Researcher: The target is a SpoVT-AbrB domain-containing protein from Eubacterium: MRIKIRKRAQITIPGEIMQALLLKEGDELELTIKNRVICLTLVSETETKQRQKVSASKRESRVKSGMMPVPLVFLCFGGFSVYCHGVTMGVASKKAKELLALLLLQNGKPLSKKVIAELLWPNKMPQKSMACFYKTNQYLKNIPGFNEVLPLINSGGALSLDMSRIYSDINEFSQLLRQAPTIENRRRMLLLYQGRLFQNETFEWLSSQEAYFDMEYLEAAEWLIREYKSHNLIQEAQKYISLIFEE

The starting design is a 69-residue minibinder: MSEESRLKIERLIKREEKRFEESLDKFFEYLAEAIKNGKFKIPESTISFLIRLFALFIKKVRLIITSFL

Folding the sequences together gives this model.
């Protein structure tokens, strides 16, 4: 790759390099010279780290601008991704992931610990399933860094998440669904639905929930297509038709 | 309706029919394994899933037809 020195000693950084290094117009670079080599280095490592986090989740444009003072982010459409302070975090225990998934689906509504135990361990006697639940809950409480930000609420034999302290695409999708339809809120719903709910997870209770959200997605898409057609925006309608059927 | 539209509708319906059949096959494999292992219980979620699977297929076929006519 070659670049030319322009008038007034200017150079143009190719767009390919700008994208690869997550650089934007206005960014500050430190210039150094060593052994006839010109080196350009990003001035702020905090800004570089923040941009790398955004790039690692670039398909995750689902996060609203100015909303993210929360430390914990769950992205559940098209996979199951957990971000703690903007960094991806793995939950190694399948049952711990299952517990989190159940609580996220409640959108902050309490779910009985006995019901949780029955859903996660359907082939165990109640006393054994409850023991498994307490072990799983203790596992979550002991994950370093995660335990400090996970806002579990215990109340009256039920468990819930404090939705004011986390972000969940399921919760945002559900809130938008309850609103009177507009082009903006239905476009946002389609943006959030990046794929099947908890795609590639094998939770036994999952298939019915996947089908529910797939239907709500299709209904939102149908509404949006009809609305664009009613405004003579045929090209916009066609883009969403293609989106639904061209995976 | 143009021939191009007809061929596209036919292709998309066949694809959705195949996906629906695969989903049914997976569901019945799960059910058969549960019966074989003595774990069979007909929970409301199992019935709900089957109803939703059929509703999804019908919805997709309808959308294909209305979108490309």
């Amino acid at each position: 790759m070659r670049i030319k020195i322009r008038k007034r000693a200017q150079i143009t950084i190719p767009g390919e390099i700008m994208q690869a290094l997550l650089l934007k117009e206005g960014d500050e670079l430190e210039l150094t010279i060593k052994n006839r080599v010109i080196c350009l280095t990003l001035v702020s490592e905090t800004e570089t780290k923040q941009r790398q986090k955004v790039s690692a989740s670039k398909r995750e444009s689902r996060v609203k601008s100015g909303m993210m003072p929360v430390p914990l982010v769950f992205l559940c459409f098209g996979g199951f991704s957990v971000y703690c302070h903007g960094v991806t975090m793995g939950v190694a225990s399948k049952k711990a992931k299952e517990l989190l998934a159940l609580l996220l689906l409640q959108n902050g509504k309490p779910l009985s610990k006995k019901v949780i135990a029955e859903l996660l361990w359907p082939n165990k006697m109640p006393q054994k399933s409850m023991a498994c639940f307490y072990k799983t809950n203790q596992y979550l409480k002991n994950i370093p860094g995660f335990n400090e930000v996970l806002p579990l609420i215990n109340s009256g034999g039920a468990l819930s998440l404090d939705m004011s302290r986390i972000y969940s695409d399921i919760n945002e999708f559900s809130q938008l669904l309850r609103q009177a339809p507009t082009i903006e809120n239905r476009r946002r719903m389609l943006l959030l639905y990046q794929g099947r709910l908890f795609q590639n997870e094998t939770f036994e209770w999952l298939s019915s929930q996947e089908a529910y959200f797939d239907m709500e997605y299709l209904e939102a898409a149908e509404w949006l297509i009809r609305e664009y057609k009613s405004h003579n925006l045929i090209q916009e309608a066609q883009k969403y038709i293609s989106l639904i059927f061209e995976e | 309706m143009s021939e191009e539209s007809r061929l596209k509708i036919e292709r998309l319906i066949k694809r959705e029919e195949k996906r629906f059949e695969e989903s049914l096959d997976k569901f019945f494999e799960y059910l058969a394994e549960a019966i074989k292992n003595g774990k069979f219980k007909i929970p409301e979620s199992t019935i709900s899933f089957l109803i939703r699977l059929f509703a999804l297929f019908i919805k997709k076929v309808r959308l294909i037809i209305t979108s490309f006519l």

Where do they meet?

Modeller: Every structure and binding effect we discuss is computed, not measured. The binder's second helix lies along a mostly helical target surface, from S207 and S208, past nonpolar A211, M215 and L218, to I241 and F245. Acidic D214, E219 and E222 border it, and the binder's first helix reaches F245 and E247. Here, residues numbered above 100 are the target's, and the rest are the binder's. Each variant is compared with the parent sequence, the best design so far.

Researcher: Would swapping the starting design for R19Q/S67G improve our hit?

Modeller: No, a large setback is predicted. In the parent, R19 on the first helix forms a salt bridge with E247, and S67 on the second rests against I241. The variant has no reliable pose. Losing the charge or loosening the helix with glycine could each be responsible.

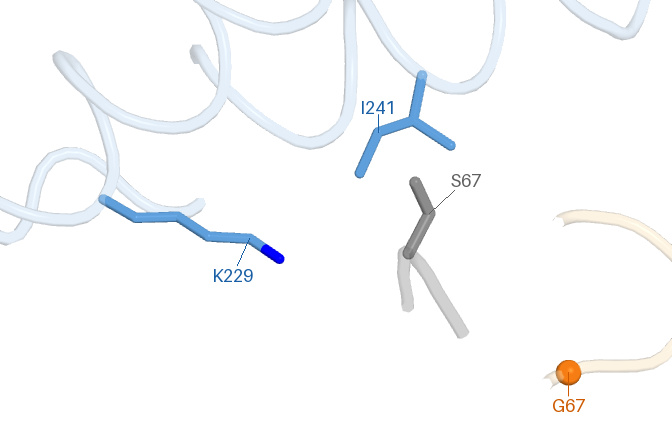
S67G is overlaid on the parent's pose, with the old side chain gray, the new residue orange, and target K229 and I241 blue. Here and below, any dashes link polar atoms that lie close in one sampled model; only those that persist from model to model count as bonds in the text.

Researcher: How would you characterise the impact of F49Y/K59V on the bound state?

Modeller: The modelled bound state is stabilised, and both changes carry forward. On the second helix, Y49 keeps phenylalanine's contacts with S207, S208 and A211. V59 stays against L218 and E219, giving up lysine's M215 contact and E222 salt bridge. Binder R62 gains a bridge to E219, though it also nears positive R226. A compact nonpolar side chain may suit L218, but neither change can be credited alone.

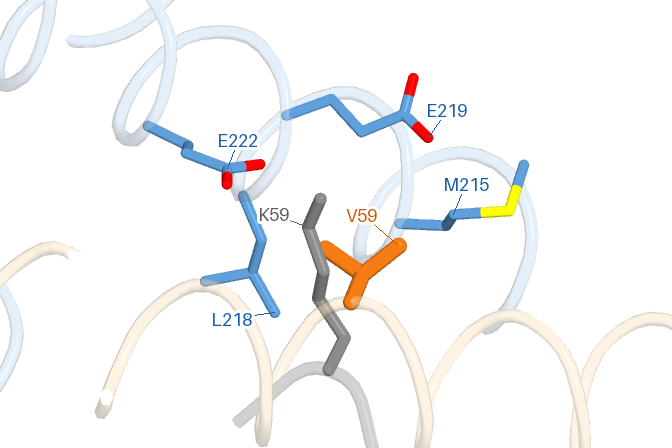
K59V is shown with target M215, L218, E219 and E222.

Researcher: Evaluate S67D/L69W against the new parent sequence.

Modeller: It is predicted to underperform badly. The parent's S67 touches I241 and makes a backbone hydrogen bond with K229, which terminal L69 only grazes. The variant cannot be placed with confidence. A charge beside nonpolar I241 may be costly, or the tryptophan may not fit.

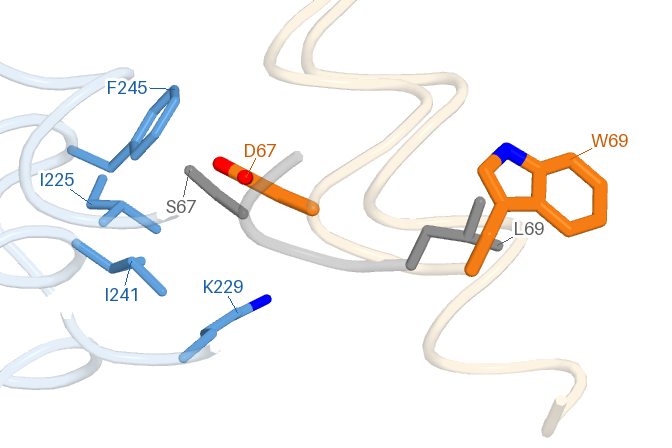
S67D/L69W is overlaid on the parent's pose beside target I225, K229, I241 and F245.

Researcher: Would moving to R52Y/L56I improve our hit?

Modeller: Yes, it is a predicted improvement, and it becomes the parent sequence. R52 hydrogen-bonds to S208 and touches Y212; Y52 trades those bonds for packing across S208, A211, Y212 and M215. I56 keeps leucine's contacts with D214 and M215 and adds A211, while binder A55 now meets M215. Together, the changes seem to cover this nonpolar patch well enough to outweigh the lost hydrogen bonds.

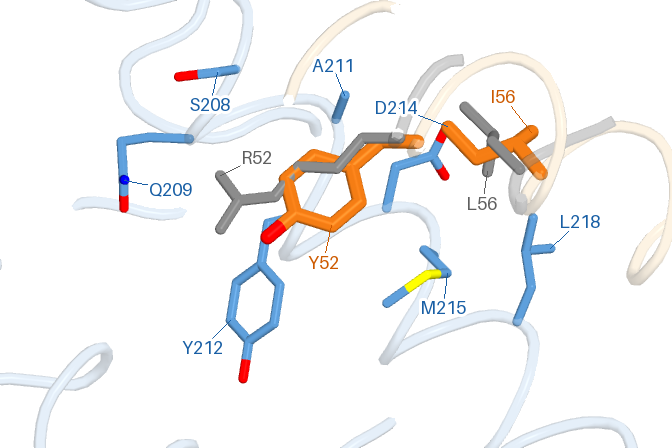
R52Y/L56I is shown with target S208, A211, Y212, D214 and M215.

Researcher: What does I56V/I64G do to the bound state?

Modeller: It is strongly destabilised in the prediction. The parent's I56 sits against A211, D214 and M215, and I64 against F245. No dependable pose emerges for the variant. Both changes remove nonpolar surface, and glycine may also weaken the helix.

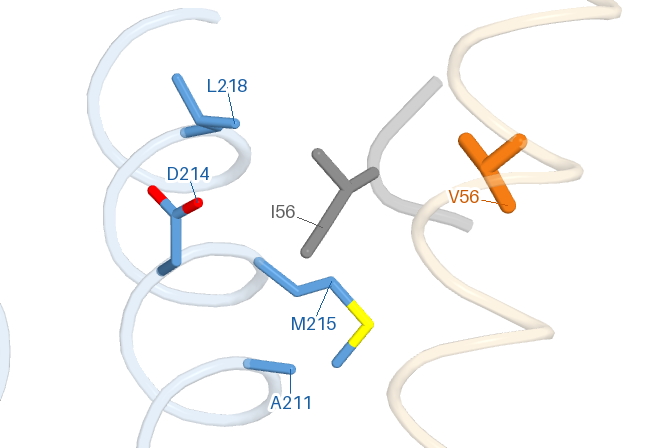
I56V is overlaid on the parent's pose beside target A211, D214, M215 and L218.

Researcher: How does K60A/R62H compare with the parent sequence?

Modeller: It is expected to fall far short. In the parent, K60 leans on L218 and R62 forms a salt bridge with E222. The variant's placement is uncertain, but removing long, positive side chains beside an acidic surface plausibly costs both packing and attraction.

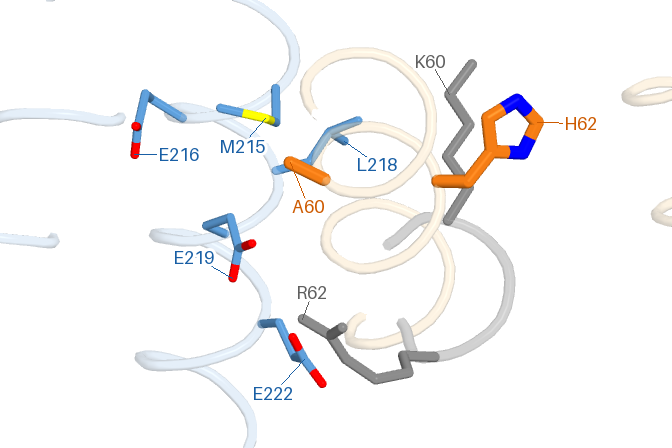
K60A/R62H is overlaid on the parent's pose beside target M215, L218, E219 and E222.

Researcher: Would T66V/F68Y give us a better hit?

Modeller: No, the prediction is a lateral move, so the parent stays. Near the second helix's end, V66 keeps threonine's R226 contact and backbone hydrogen bond to K229, and adds I225. Y68 keeps the ring against I241 and F245 and adds a hydrogen bond to E247. The extra contacts bring no clear gain.

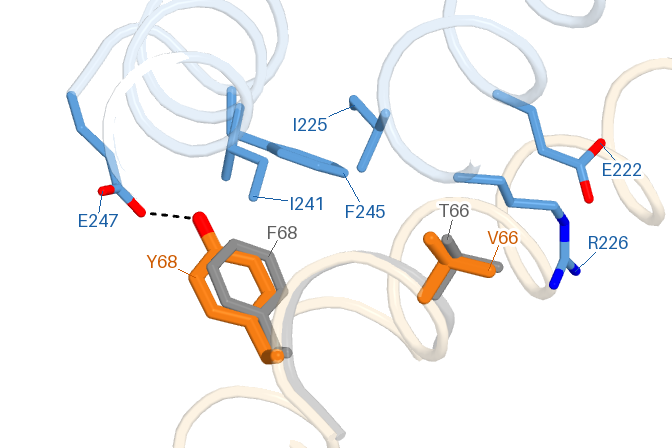
T66V/F68Y is shown with target I225, R226, I241, F245 and E247.

Researcher: How does T66L/F68Q affect the bound state?

Modeller: The computed complex is greatly destabilised. L66 extends threonine's packing from R226 to I225 and K229, but Q68 has no lasting contact where phenylalanine meets I241 and F245. Binder S67 also loses its backbone bond to K229. Replacing a ring with a polar amide on that nonpolar patch is a likely cost, though it isn't isolated.

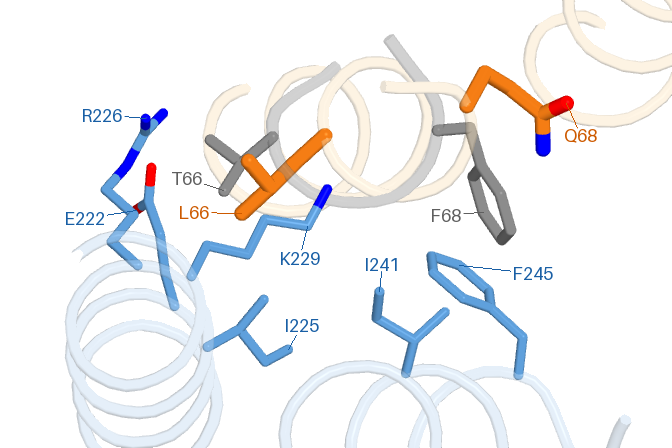
T66L/F68Q is shown with target I225, R226, K229, I241 and F245.

Researcher: Evaluate S45T/L63N against the parent sequence.

Modeller: It is predicted to underperform by a wide margin. The parent's S45 only brushes S208, whereas L63 lies against E222 and F245. With no trustworthy pose for the variant, I can only infer that polar asparagine is a poor neighbour for the F245 ring.

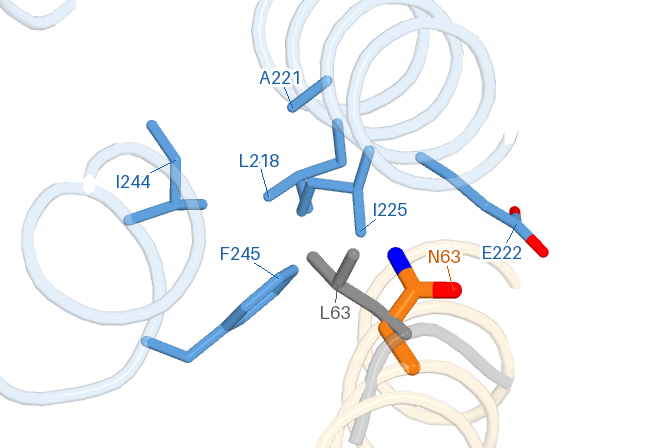
L63N is shown with target L218, A221, E222, I225, I244 and F245.

Researcher: Would swapping the parent for V59I/F68Y help?

Modeller: No, predicted binding is about level. I59 keeps valine's contacts with L218 and E219 and also reaches E222, while binder R62 loses its packing there. Y68 holds I241 but not F245. These conservative changes seem to redistribute contacts without a net benefit.

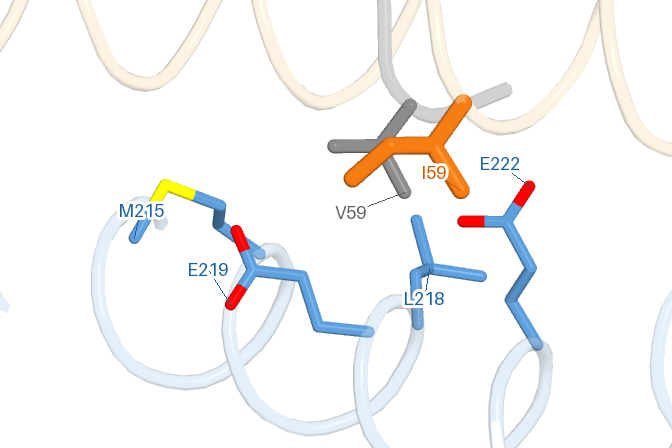
V59I is shown with target M215, L218, E219 and E222.

Researcher: What is the impact of Y52A/I56L on the bound state?

Modeller: It is destabilised in the model. Tyrosine spans S208, A211, Y212 and M215, while A52 merely skims S208 and A211, and binder A55 loses M215. L56 touches the same residues as isoleucine, so the missing ring is the likelier cause.

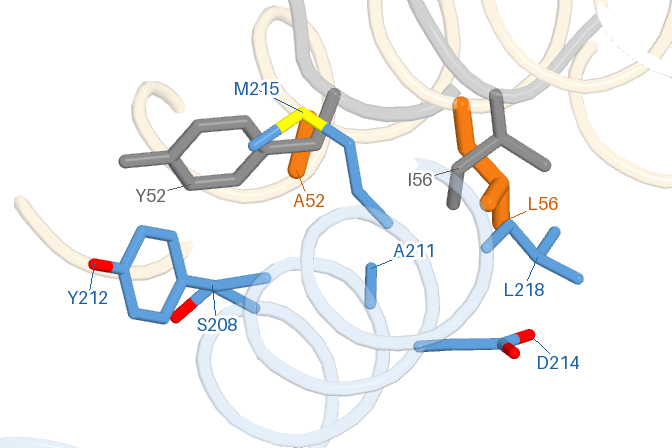
Y52A/I56L is shown with target S208, A211, Y212, D214 and M215.

Researcher: How does R62H/T66Y fare against the parent sequence?

Modeller: It is expected to underperform. H62 loses arginine's salt bridge to E222 and finds no steady partner. Y66 adds packing against I225 and K229 to threonine's contacts, though binder S67 loses its backbone bond to K229. Histidine, shorter and mostly uncharged, probably cannot stand in for arginine.

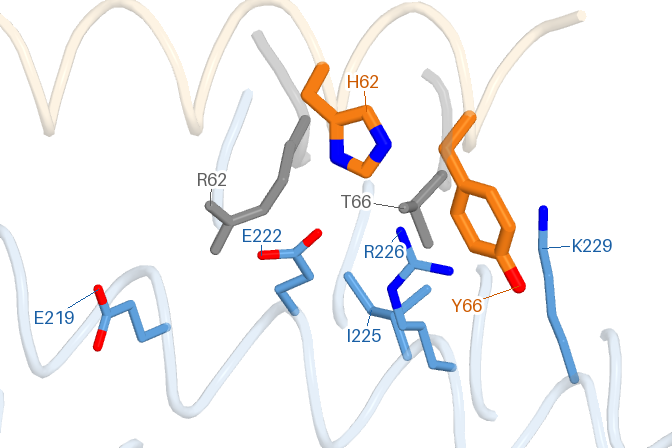
R62H/T66Y is shown with target E219, E222, I225, R226 and K229.

Researcher: Would T66A/F68L improve our hit?

Modeller: No, it is a predicted setback. A66 keeps the backbone bond to K229 but loses R226, and L68 fails to hold phenylalanine's place against I241 and F245. Being nonpolar may not suffice at position 68, where a ring's reach could matter, although the smaller residue at 66 may contribute.

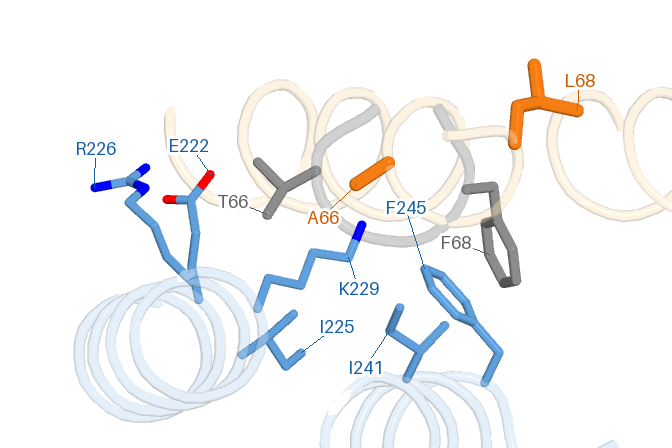
T66A/F68L is shown with target R226, K229, I241 and F245.

Researcher: How would you characterise the bound state with L12W/R62Y?

Modeller: It is predicted to be severely destabilised. In the parent, L12 on the first helix has no persistent target contact, while R62 pairs with E222. The variant settles into no convincing pose. Tyrosine cannot supply arginine's charge, and bulky tryptophan might disturb the binder's own packing.

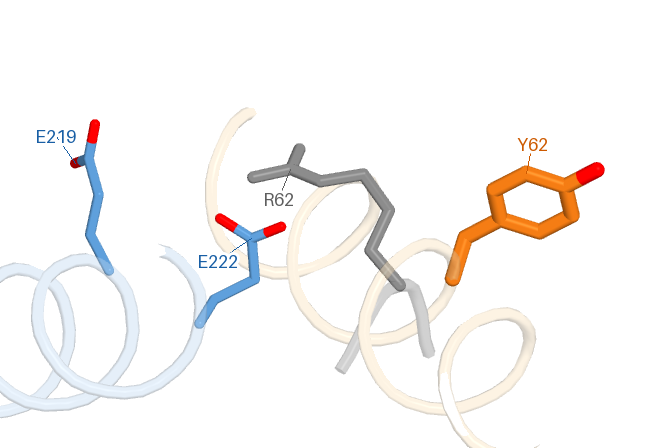
R62Y is shown with target E219 and E222.

Researcher: Evaluate Y52I/L63V against the parent sequence.

Modeller: It underperforms heavily in the prediction. I52 retains A211, Y212 and M215 but loses S208, and V63 touches E222 and F245 as leucine does. Elsewhere, binder F68 loses F245 and K8 loses its salt bridge to E247. Smaller, beta-branched side chains may fit less snugly, but the contacts don't fully explain so large a drop.

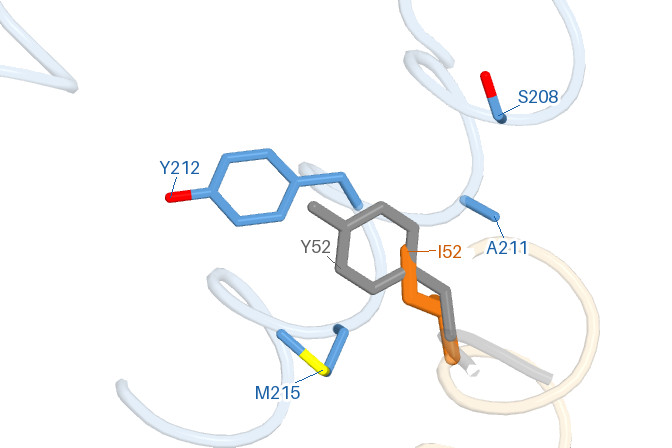
Y52I is shown with target S208, A211, Y212 and M215.

Researcher: Would adopting L63M/S67N improve our hit?

Modeller: No, it is modelled as a sideways step, and the parent stays. M63 keeps leucine's contacts with E222 and F245 and adds I244. N67 still touches I241 and hydrogen-bonds to K229. Flexible, nonpolar methionine and neutral, polar asparagine appear to fill the same roles as the residues they replace.

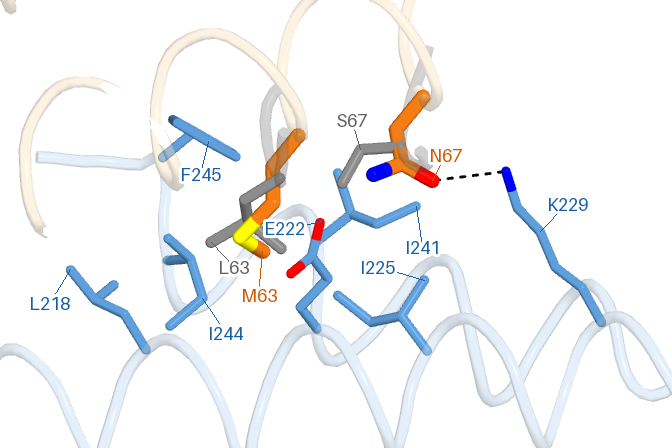
L63M/S67N is shown with target E222, K229, I241, I244 and F245.

Researcher: What happens to the bound state with Y52M/R62S?

Modeller: The modelled state is sharply destabilised. M52 keeps A211 and Y212 but loses tyrosine's contacts with S208 and M215. S62 makes no stable contact in place of the E222 salt bridge, and binder V59 comes away from L218 and E219. The pair probably loosens separate stretches of the helix's grip.

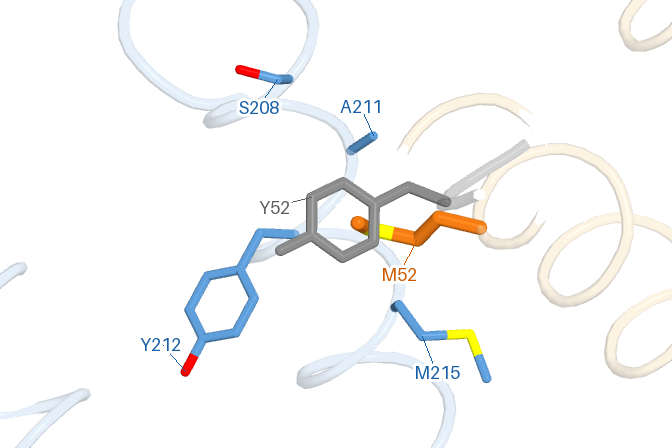
Y52M is shown with target S208, A211, Y212 and M215.

Researcher: How does L12F/I64V compare with the parent sequence?

Modeller: It is predicted to do far worse. F12 reaches F245, where leucine has no steady contact, and V64 touches F245 as isoleucine does. Binder Y30 gains a hydrogen bond to S207, while K8 loses its bridge to E247. These contacts don't account for the size of the loss.

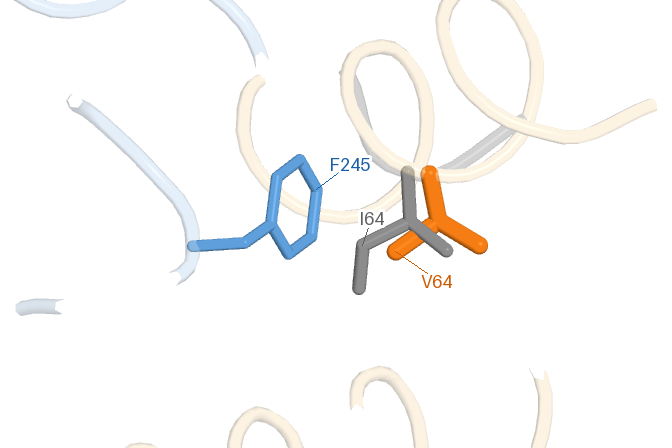
I64V is shown with target F245.

Researcher: Which design comes out best overall?

Modeller: The one carrying F49Y/R52Y/L56I/K59V, which has a confidently modelled interface and is predicted to be far better than the start: MSEESRLKIERLIKREEKRFEESLDKFFEYLAEAIKNGKFKIPESTISYLIYLFAIFIVKVRLIITSFL

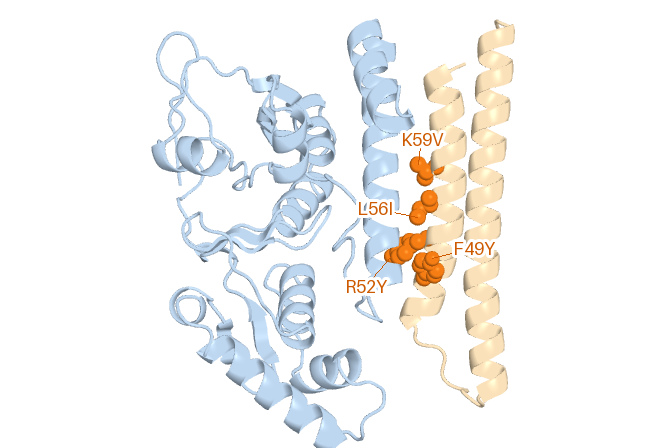
The whole final complex is shown with the target pale blue, the binder pale orange, and side chains that differ from the start as orange spheres.

Researcher: What does this target want from a binder?

Modeller: The predictions favour a helix with a largely nonpolar face running from target S207 to F245. Because the changes come in pairs, each position's preference is an inference. At one end, they favour binder tyrosines at 49 and 52, with A55 and I56 helping to cover target A211 and M215. In the middle, they favour valine or isoleucine at 59 and the retained K60 beside target L218, with arginine at 62 to pair with E222. At the other end, they favour leucine or methionine at 63, isoleucine at 64, and phenylalanine or tyrosine at 68, around target I241 and F245. Threonine or valine at 66 and serine or asparagine at 67 appear acceptable beside target K229.

They disfavour variants that replace R62, give up the ring at 52 or 68, shrink 63 or 64, or put glycine or aspartate at 67. Extra contacts around position 66 do not make up for such losses, so the predictions favour keeping both nonpolar patches covered and the salt bridge between them intact.